Q: The target is a CHAT domain-containing protein from Cyanophyceae: MAKLENLQSSSRQTKTILFLASSPTDEDKLDLDKEVREIKEGLRRAQKRELFTFQQCEAVRPDDLRRALLDFTPQIVHFSGHGSGKHGLVLENDLEEAQLVSTEALANLFKRFAKRGLECVVLNACYSEIQADEIVKHIDYVVGMNNTIGDDAAIKFAVGFYDELGAGYSYEDAYHGGCDAIALQGIPEEHTPILKKKSN

The starting minibinder is: SFLASFRRLDPDDPADVRRGAELLLRNFNPRLRDAPEDSPEFRRLARAIARLMETPEGKAHVRRYAGSSRALFALYFEALEQ

Predicted structure:
């Protein structure tokens, strides 16, 4: 069991999880709703549930992302949706069409929030390791996908990640908990999520 | 649902590959959702998706991920880059 943090920081500090989703189809929306519901249920049951606040934004456009970061100053950003590899993450525009956000623009935005408490970014999107490599230059812990990730595996990863985190364990433990959740279901994708840690 | 329809396709059947490509295009591209089958842009993009689906890698992807919108979007988007 991990040693309790110093009394002032661990007992008083609440971490805000900002869940961001883009959903171009009704079936994407149903999967994202399931992911959110299962994460919330895990946090509700968790021994350290009082240390977390959960905020969500759906149909996220670039301005929604920027405004949500300003509004909530989260410690954890979780993106669930589509990725396009080197071309960036897939958000939405005002017409509900795909809006790419470049890896550089995304990393520069998150850089500004590192000093405002952003500690961890989880990119639950196919081929998002490319974004993770740039974001981790500024953010302590970043999870990305090194390949295609199926919807079932993506949901199980998220559930395992936040179950571990809600139990009071580290981001690194949460990453392994997410991978364990995939493997325990017999889904052969437990090696697709990759944890990146910022260098000193 | 589009995933249920897509899951019933046989990636080794050329007619099903064409239907699958058209289904992906209509589902993921709002501009082309209602496009006539004979429109030049629709046919061109549908052929690009079908060509990718017919590769050994594309067939394996479809067999493994026919029920995953996230994974099918990755395939669809790769085809748009061709």
């Amino acid at each position: 069991m991990a040693k309790l943090e110093n009394l002032q920081s661990s007992s008083r500090q609440t971490k805000t999880i900002l869940f961001l989703a883009s959903s171009p189809t009704d079936e994407d929306k149903l999967d994202l709703d399931k992911e959110v519901r299962e994460i919330k249920e895990g946090l509700r049951r968790a021994q350290k549930r009082e240390l977390f606040t959960f905020q969500q934004c759906e149909a996220v456009r670039p301005d929604d992302l920027r405004r949500a970061l300003l509004d909530f100053t989260p410690q954890i950003v979780h993106f669930s949706g589509h990725g396009s590899g080197k071309h960036g993450l897939v958000l939405e525009n005002d017409l509900e069409e795909a809006q790419l956000v470049s890896t550089e623009a995304l990393a520069n935005l998150f850089k500004r929030f590192a000093k405002r408490g952003l500690e961890c970014v989880v990119l639950n999107a196919c081929y998002s390791e490319i974004q993770a490599d740039e974001i981790v230059k500024h953010i302590d812990y970043v999870v990305g996908m090194n390949n295609t990730i199926g919807d079932d595996a993506a949901i199980k990863f998220a559930v395992g990640f936040y179950d571990e985190l809600g139990a009071g364990y580290s981001y690194e433990d949460a990453y392994h908990g997410g991978c364990d959740a995939i493997a325990l279901q017999g889904i052969p994708e437990e090696h697709t999520p990759i944890l990146k840690k910022k260098s000193n | 649902s589009f995933l249920a329809s897509f899951r019933r396709l046989d990636p080794d059947d050329p007619a099903d590959v064409r239907r699958g490509a058209e289904l992906l295009l209509r589902n993921f591209n709002p501009r082309l959702r209602d496009a006539p089958e004979d429109s030049p842009e629709f046919r061109r993009l549908a052929r690009a998706i079908a060509r990718l689906m017919e590769t050994p890698e594309g067939k394996a992807h479809v067999r493994r991920y026919a029920g995953s919108s996230r994974a099918l979007f990755a395939l669809y988007f790769e085809a748009l880059e061709q």

A: All structures and outcomes here are computed predictions, not measurements.

Q: Binder Asn27 grazes target Thr25. Binder Arg70, in helix 5, forms salt bridges with target Glu35 and Asp151 and hydrogen-bonds to Ser80 and the Asn124 backbone. How would binding shift with Asn27Ala+Arg70Phe?

A: It would probably weaken sharply, and no reliable pose emerges. Phenylalanine cannot replace arginine's polar bonds, though either mutation could contribute.

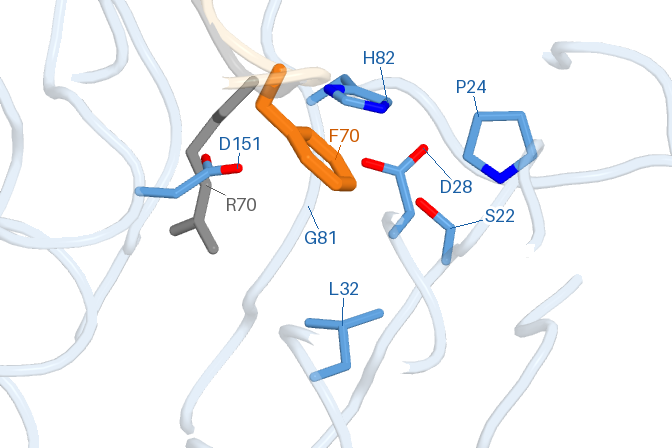
Arg70Phe overlaid on the earlier pose near target His82 and Asp151, with the old side chain gray, the new orange and target residues blue. Each close-up shows one of several predicted models, with close polar atoms joined by dashes; a bond that most other predictions lack is treated as absent in the text.

Q: Binder Phe2 rests on target Glu27, and binder Tyr65 on target Thr148, Gly150 and Glu189. Would Phe2Ala+Tyr65Leu outcompete the parent sequence, the best design so far?

A: No, plausibly it would lose. Its placement is uncertain, perhaps because both mutations remove broad aromatic surfaces.

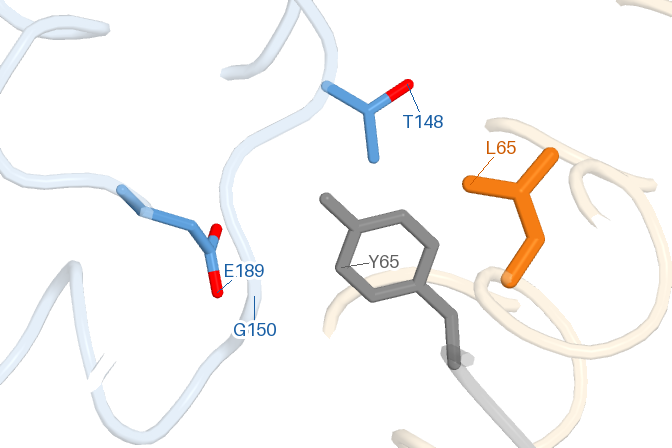
Tyr65Leu overlaid on the earlier pose near target Thr148, Gly150 and Glu189.

Q: Would Arg70Asn alone, at the binder position bridging target Glu35 and Asp151, change binding?

A: Yes, it is predicted to weaken, with no dependable pose. Asparagine is polar, but presumably lacks the necessary reach and charge.

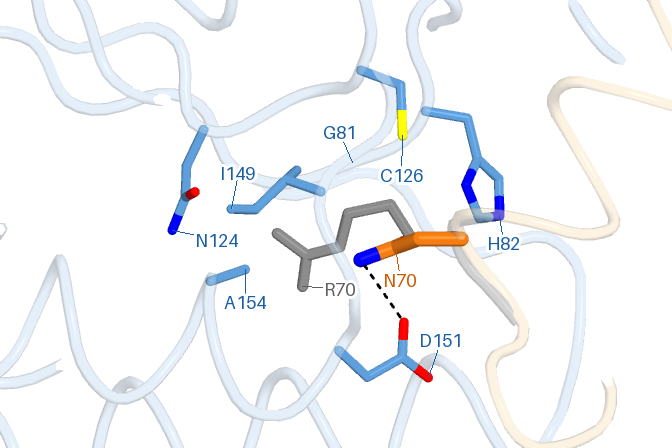
Arg70Asn near target Asn124 and Asp151.

Q: How would binding shift if Arg70Glu reversed the charge facing those target acids?

A: It would likely weaken greatly. The binder finds no convincing placement, consistent with repulsion replacing attraction.

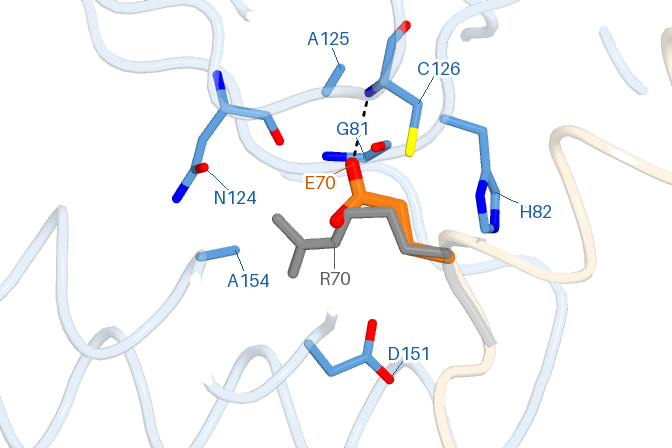
Arg70Glu near target His82, Asn124 and Asp151.

Q: Binder Phe28 touches target Thr25, and binder Phe77 lies against target Ser84, His87 and Leu100. Would Phe28Tyr+Phe77Trp outcompete the parent sequence?

A: Plausibly not; they look evenly matched, so the parent stays. Tyr28 keeps its contact and Trp77 loses target His87, while binder Arg64 and Tyr65 gain bonds to target Glu189. These changes may cancel.

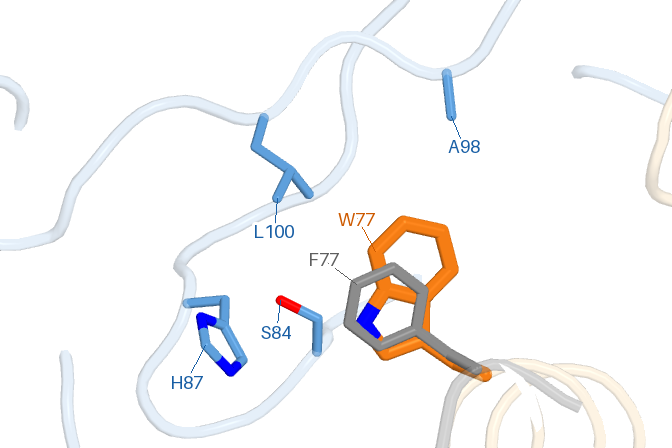
Phe77Trp near target Ser84, His87 and Leu100.

Q: Binder Leu3 packs against target Glu27, and binder Ser69 hydrogen-bonds to target Asp28 and Asp151. Would Leu3Ile+Ser69Arg bind any differently?

A: Yes, more strongly in the prediction, and this becomes the parent sequence. Ile3 only brushes target Asp28. Arg69 forms a salt bridge with Asp28, bonds to the target backbone there and at Lys29, and packs against Leu30. Binder Asn27 also gains bonds to this loop. A long cation plausibly suits the acidic loop, but this step cannot separate the mutations.

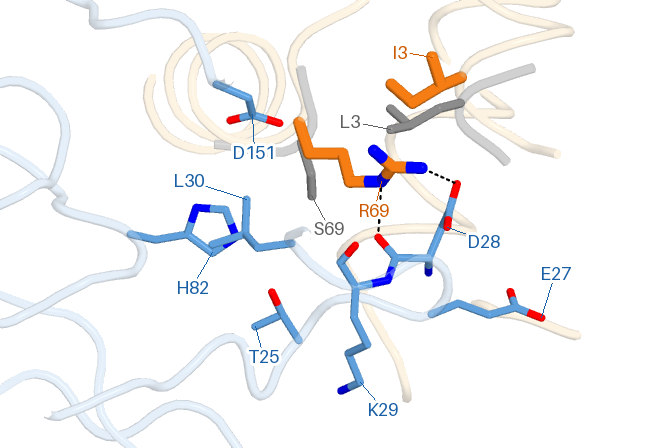
Leu3Ile+Ser69Arg near target Asp28, Lys29 and Leu30.

Q: Binder Glu37 sits in a loop, without lasting target contact. How would binding shift with Glu37Arg?

A: It would likely weaken. Arg37 makes no lasting contact either, and binder Phe73 loses target Thr25. The contacts offer no clear explanation.

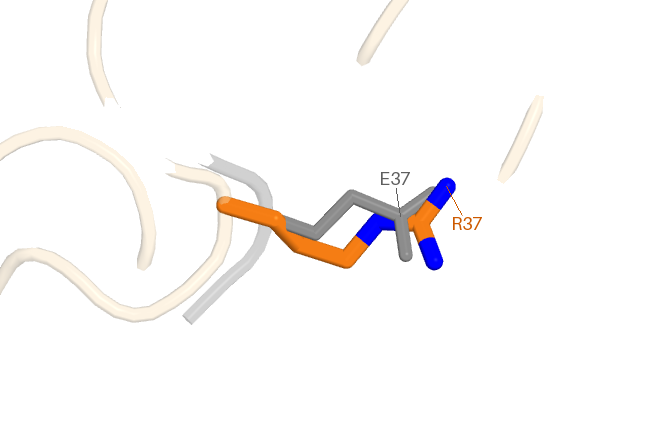
Glu37Arg, with no target residue close enough to draw.

Q: Binder Phe2, in helix 1, now rests on target Asp28. Would Phe2Tyr outcompete the parent sequence?

A: No, plausibly it would lose by a wide margin. Tyr2 moves to target Glu27, and binder Asn27 loses its bonds to the target backbone. The added hydroxyl may disturb the fit against this loop.

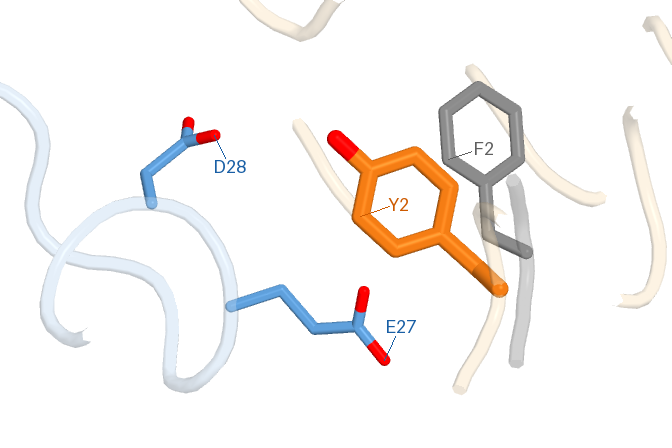
Phe2Tyr near target Glu27 and Asp28.

Q: Binder Ile3 brushes target Asp28, and binder Asn29 grazes target Thr25. Would Ile3Leu+Asn29Val bind any differently?

A: Yes, it is expected to bind far more weakly. Neither new residue holds a contact, and binder Phe2 and Asn27 lose their hold on the target loop. Either mutation might unsettle its neighbours.

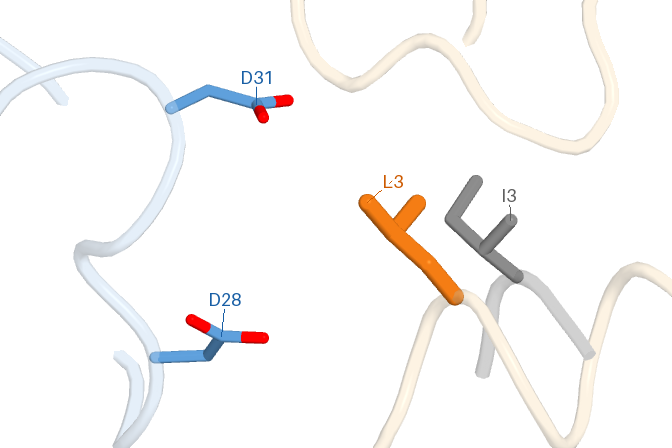
Ile3Leu near target Asp28 and Asp31.

Q: Besides its polar bonds, binder Arg70 packs against target Leu30, Cys126 and Ala154. How would binding shift with Arg70Met?

A: It would probably weaken drastically, with no trustworthy pose. Methionine is long and flexible, so arginine's charged, hydrogen-bonding tip appears to be what matters.

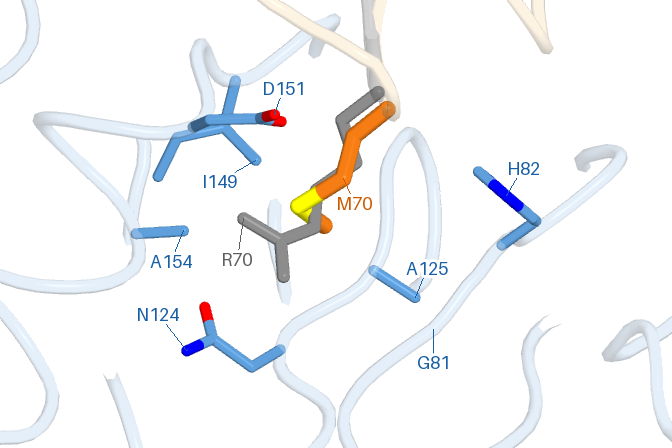
Arg70Met near target Asn124, Asp151 and Ala154.

Q: Binder Arg26 skims target Glu27, and binder Ala71 skims target Cys126, Thr148 and Ile149. Would Arg26Leu+Ala71Val outcompete the parent sequence?

A: No, plausibly it would lose. Leu26 has no steady partner, and Val71 packs against target Thr148 while binder Tyr65 loses that contact. Crowding or the lost positive charge could be responsible.

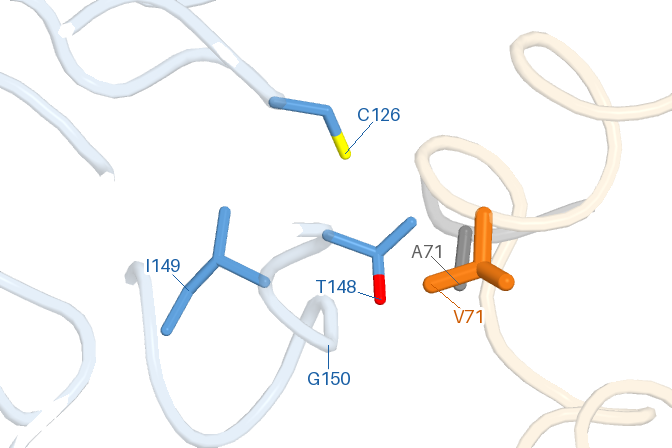
Ala71Val near target Cys126, Thr148 and Ile149.

Q: Would Ile3Gly, at the binder position just brushing target Asp28, change binding?

A: Yes, predicted binding is much weaker. Gly3 still brushes Asp28, but binder Arg69 loses its bond to the target's Lys29 backbone. Isoleucine may matter indirectly, by supporting helix 1, which glycine would loosen.

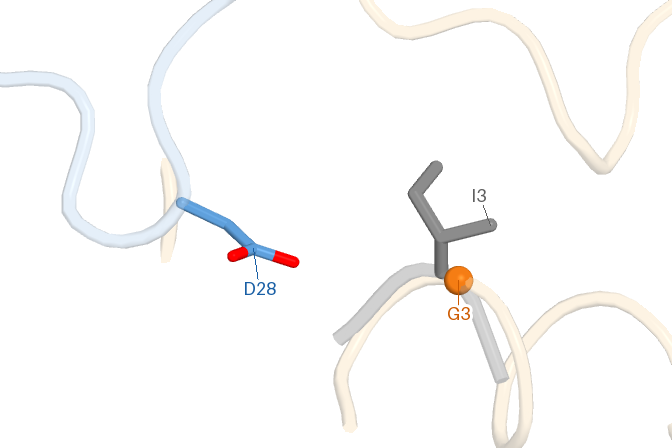
Ile3Gly near target Asp28.

Q: Binder Arg70 pairs with target Glu35 and Asp151, and binder Ala74 touches target Cys126. How would binding shift with Arg70Glu+Ala74Glu?

A: It would likely weaken severely, leaving no credible pose. Arg70Glu alone did similar damage to the earlier parent, so this says little about Glu74.

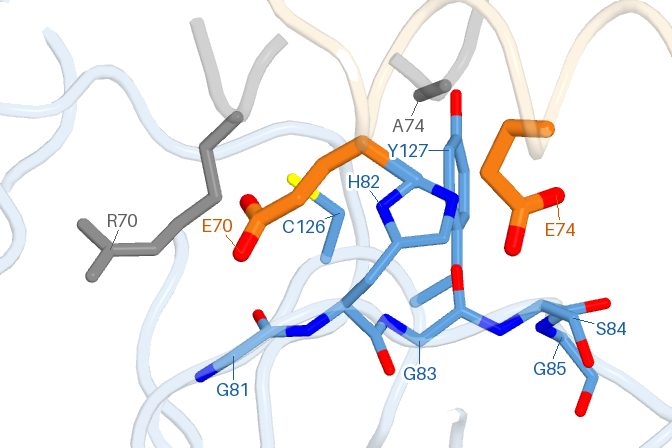
Arg70Glu+Ala74Glu near target His82, Cys126 and Tyr127.

Q: Binder Tyr65 covers target Thr148, Gly150 and Glu189, while binder Ser68 hydrogen-bonds to target Asp151's side chain and backbone. Would Tyr65Trp+Ser68His outcompete the parent sequence?

A: No, plausibly it would lose. Trp65 keeps the same partners, but His68 drops the side-chain bond. Binder His61 and Arg64 also lose target Thr148 and Pro188, suggesting that the added bulk displaces helix 4.

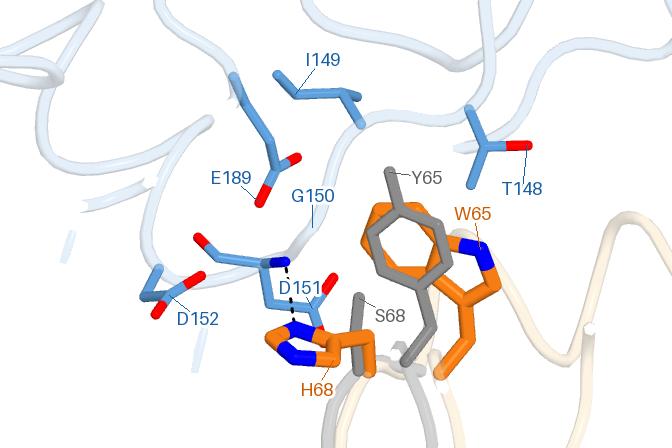
Tyr65Trp+Ser68His near target Thr148, Gly150, Asp151 and Glu189.

Q: Binder Arg33 forms a salt bridge with target Glu27 and bonds to Thr25's backbone. Binder Phe73 packs against target Thr25, His82 and Val90. Would Arg33Leu+Phe73Tyr bind any differently?

A: Yes, more weakly, according to the prediction. Leu33 makes no stable contact and Tyr73 loses target Thr25. Losing arginine's bonds is a plausible cause, though tyrosine may contribute.

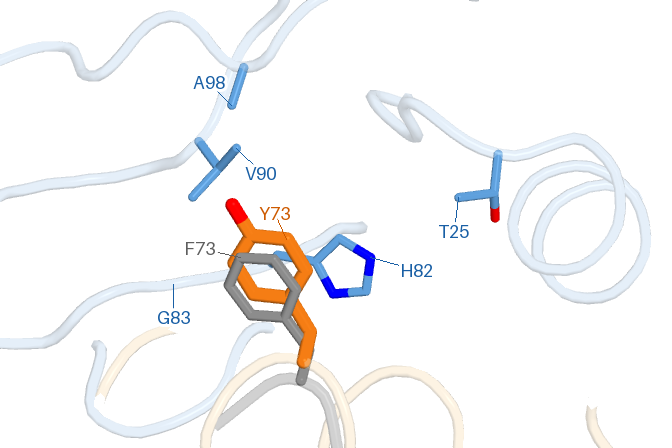
Phe73Tyr near target Thr25, His82 and Val90.

Q: Binder Asn27, in helix 2, hydrogen-bonds to the target backbone at Glu27 and Asp28. How would binding shift with Asn27Ile?

A: It would probably weaken greatly. Ile27 packs against target Thr25 instead, and binder Phe2, Phe28 and Pro30 lose their previous contacts. Exposed backbone seems to need a polar partner here.

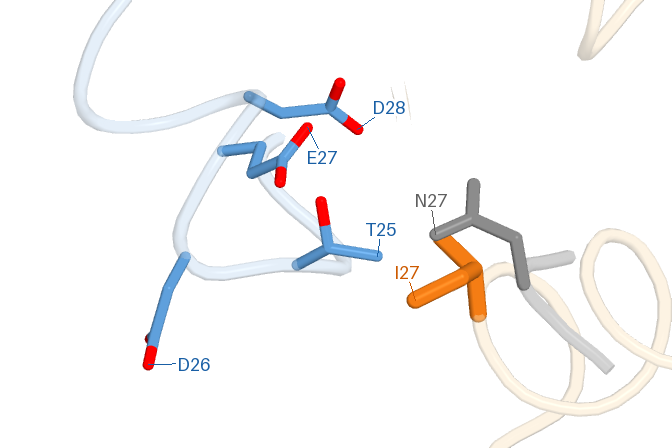
Asn27Ile near target Thr25, Glu27 and Asp28.

Q: Binder Ala74, in helix 5, touches only target Cys126. Would Ala74Leu outcompete the parent sequence?

A: Yes, plausibly it would, and it is carried forward. Leu74 reaches target Tyr127 and Thr148 as well as Cys126, and binder Arg69 gains a salt bridge with target Asp151. Leucine likely fills space that alanine leaves empty.

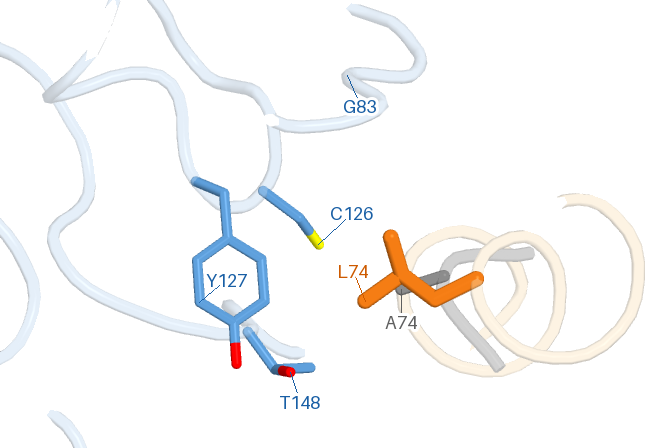
Ala74Leu near target Cys126, Tyr127 and Thr148.

Q: Which design is best overall?

A: The one carrying Leu3Ile+Ser69Arg+Ala74Leu, which has a confidently modelled interface and is predicted to bind far better than the start: SFIASFRRLDPDDPADVRRGAELLLRNFNPRLRDAPEDSPEFRRLARAIARLMETPEGKAHVRRYAGSRRALFLLYFEALEQ

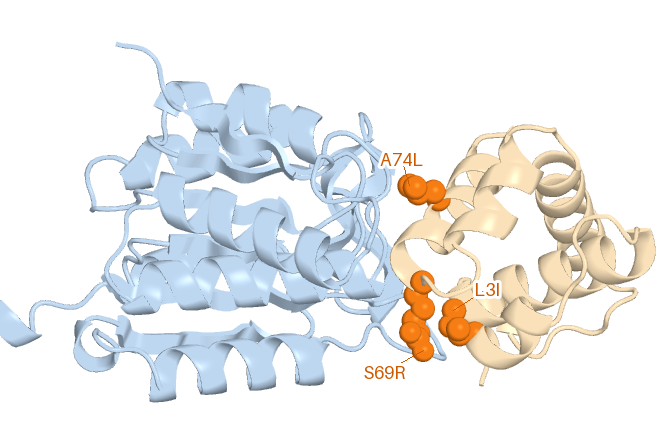
The final complex, with the target pale blue, the binder pale orange and side chains that differ from the start as orange spheres.

Q: What does this target want from a binder?

A: Above all, the predictions favor arginine at binder position 70, facing target Glu35 and Asp151. Along the target loop from Thr25 to Leu30, they favor Asn27 for backbone bonds, supported by Phe2 and Ile3. Arg69 and Arg33 complement that loop's acids, though neither is tested alone.

Elsewhere they favor hydrophobic packing: binder Leu74 against target Cys126 and Tyr127, with binder Phe73 and Phe77 covering target His82, Val90 and Leu100. Near target Thr148 and Gly150, they favor keeping binder Tyr65 and the small, polar Ser68.

They disfavor neutral or acidic replacements for binder Arg70, isoleucine at 27, glycine at 3 and tyrosine at 2. Positive charge is no general remedy, since Glu37Arg, away from the interface, also lowers predicted binding.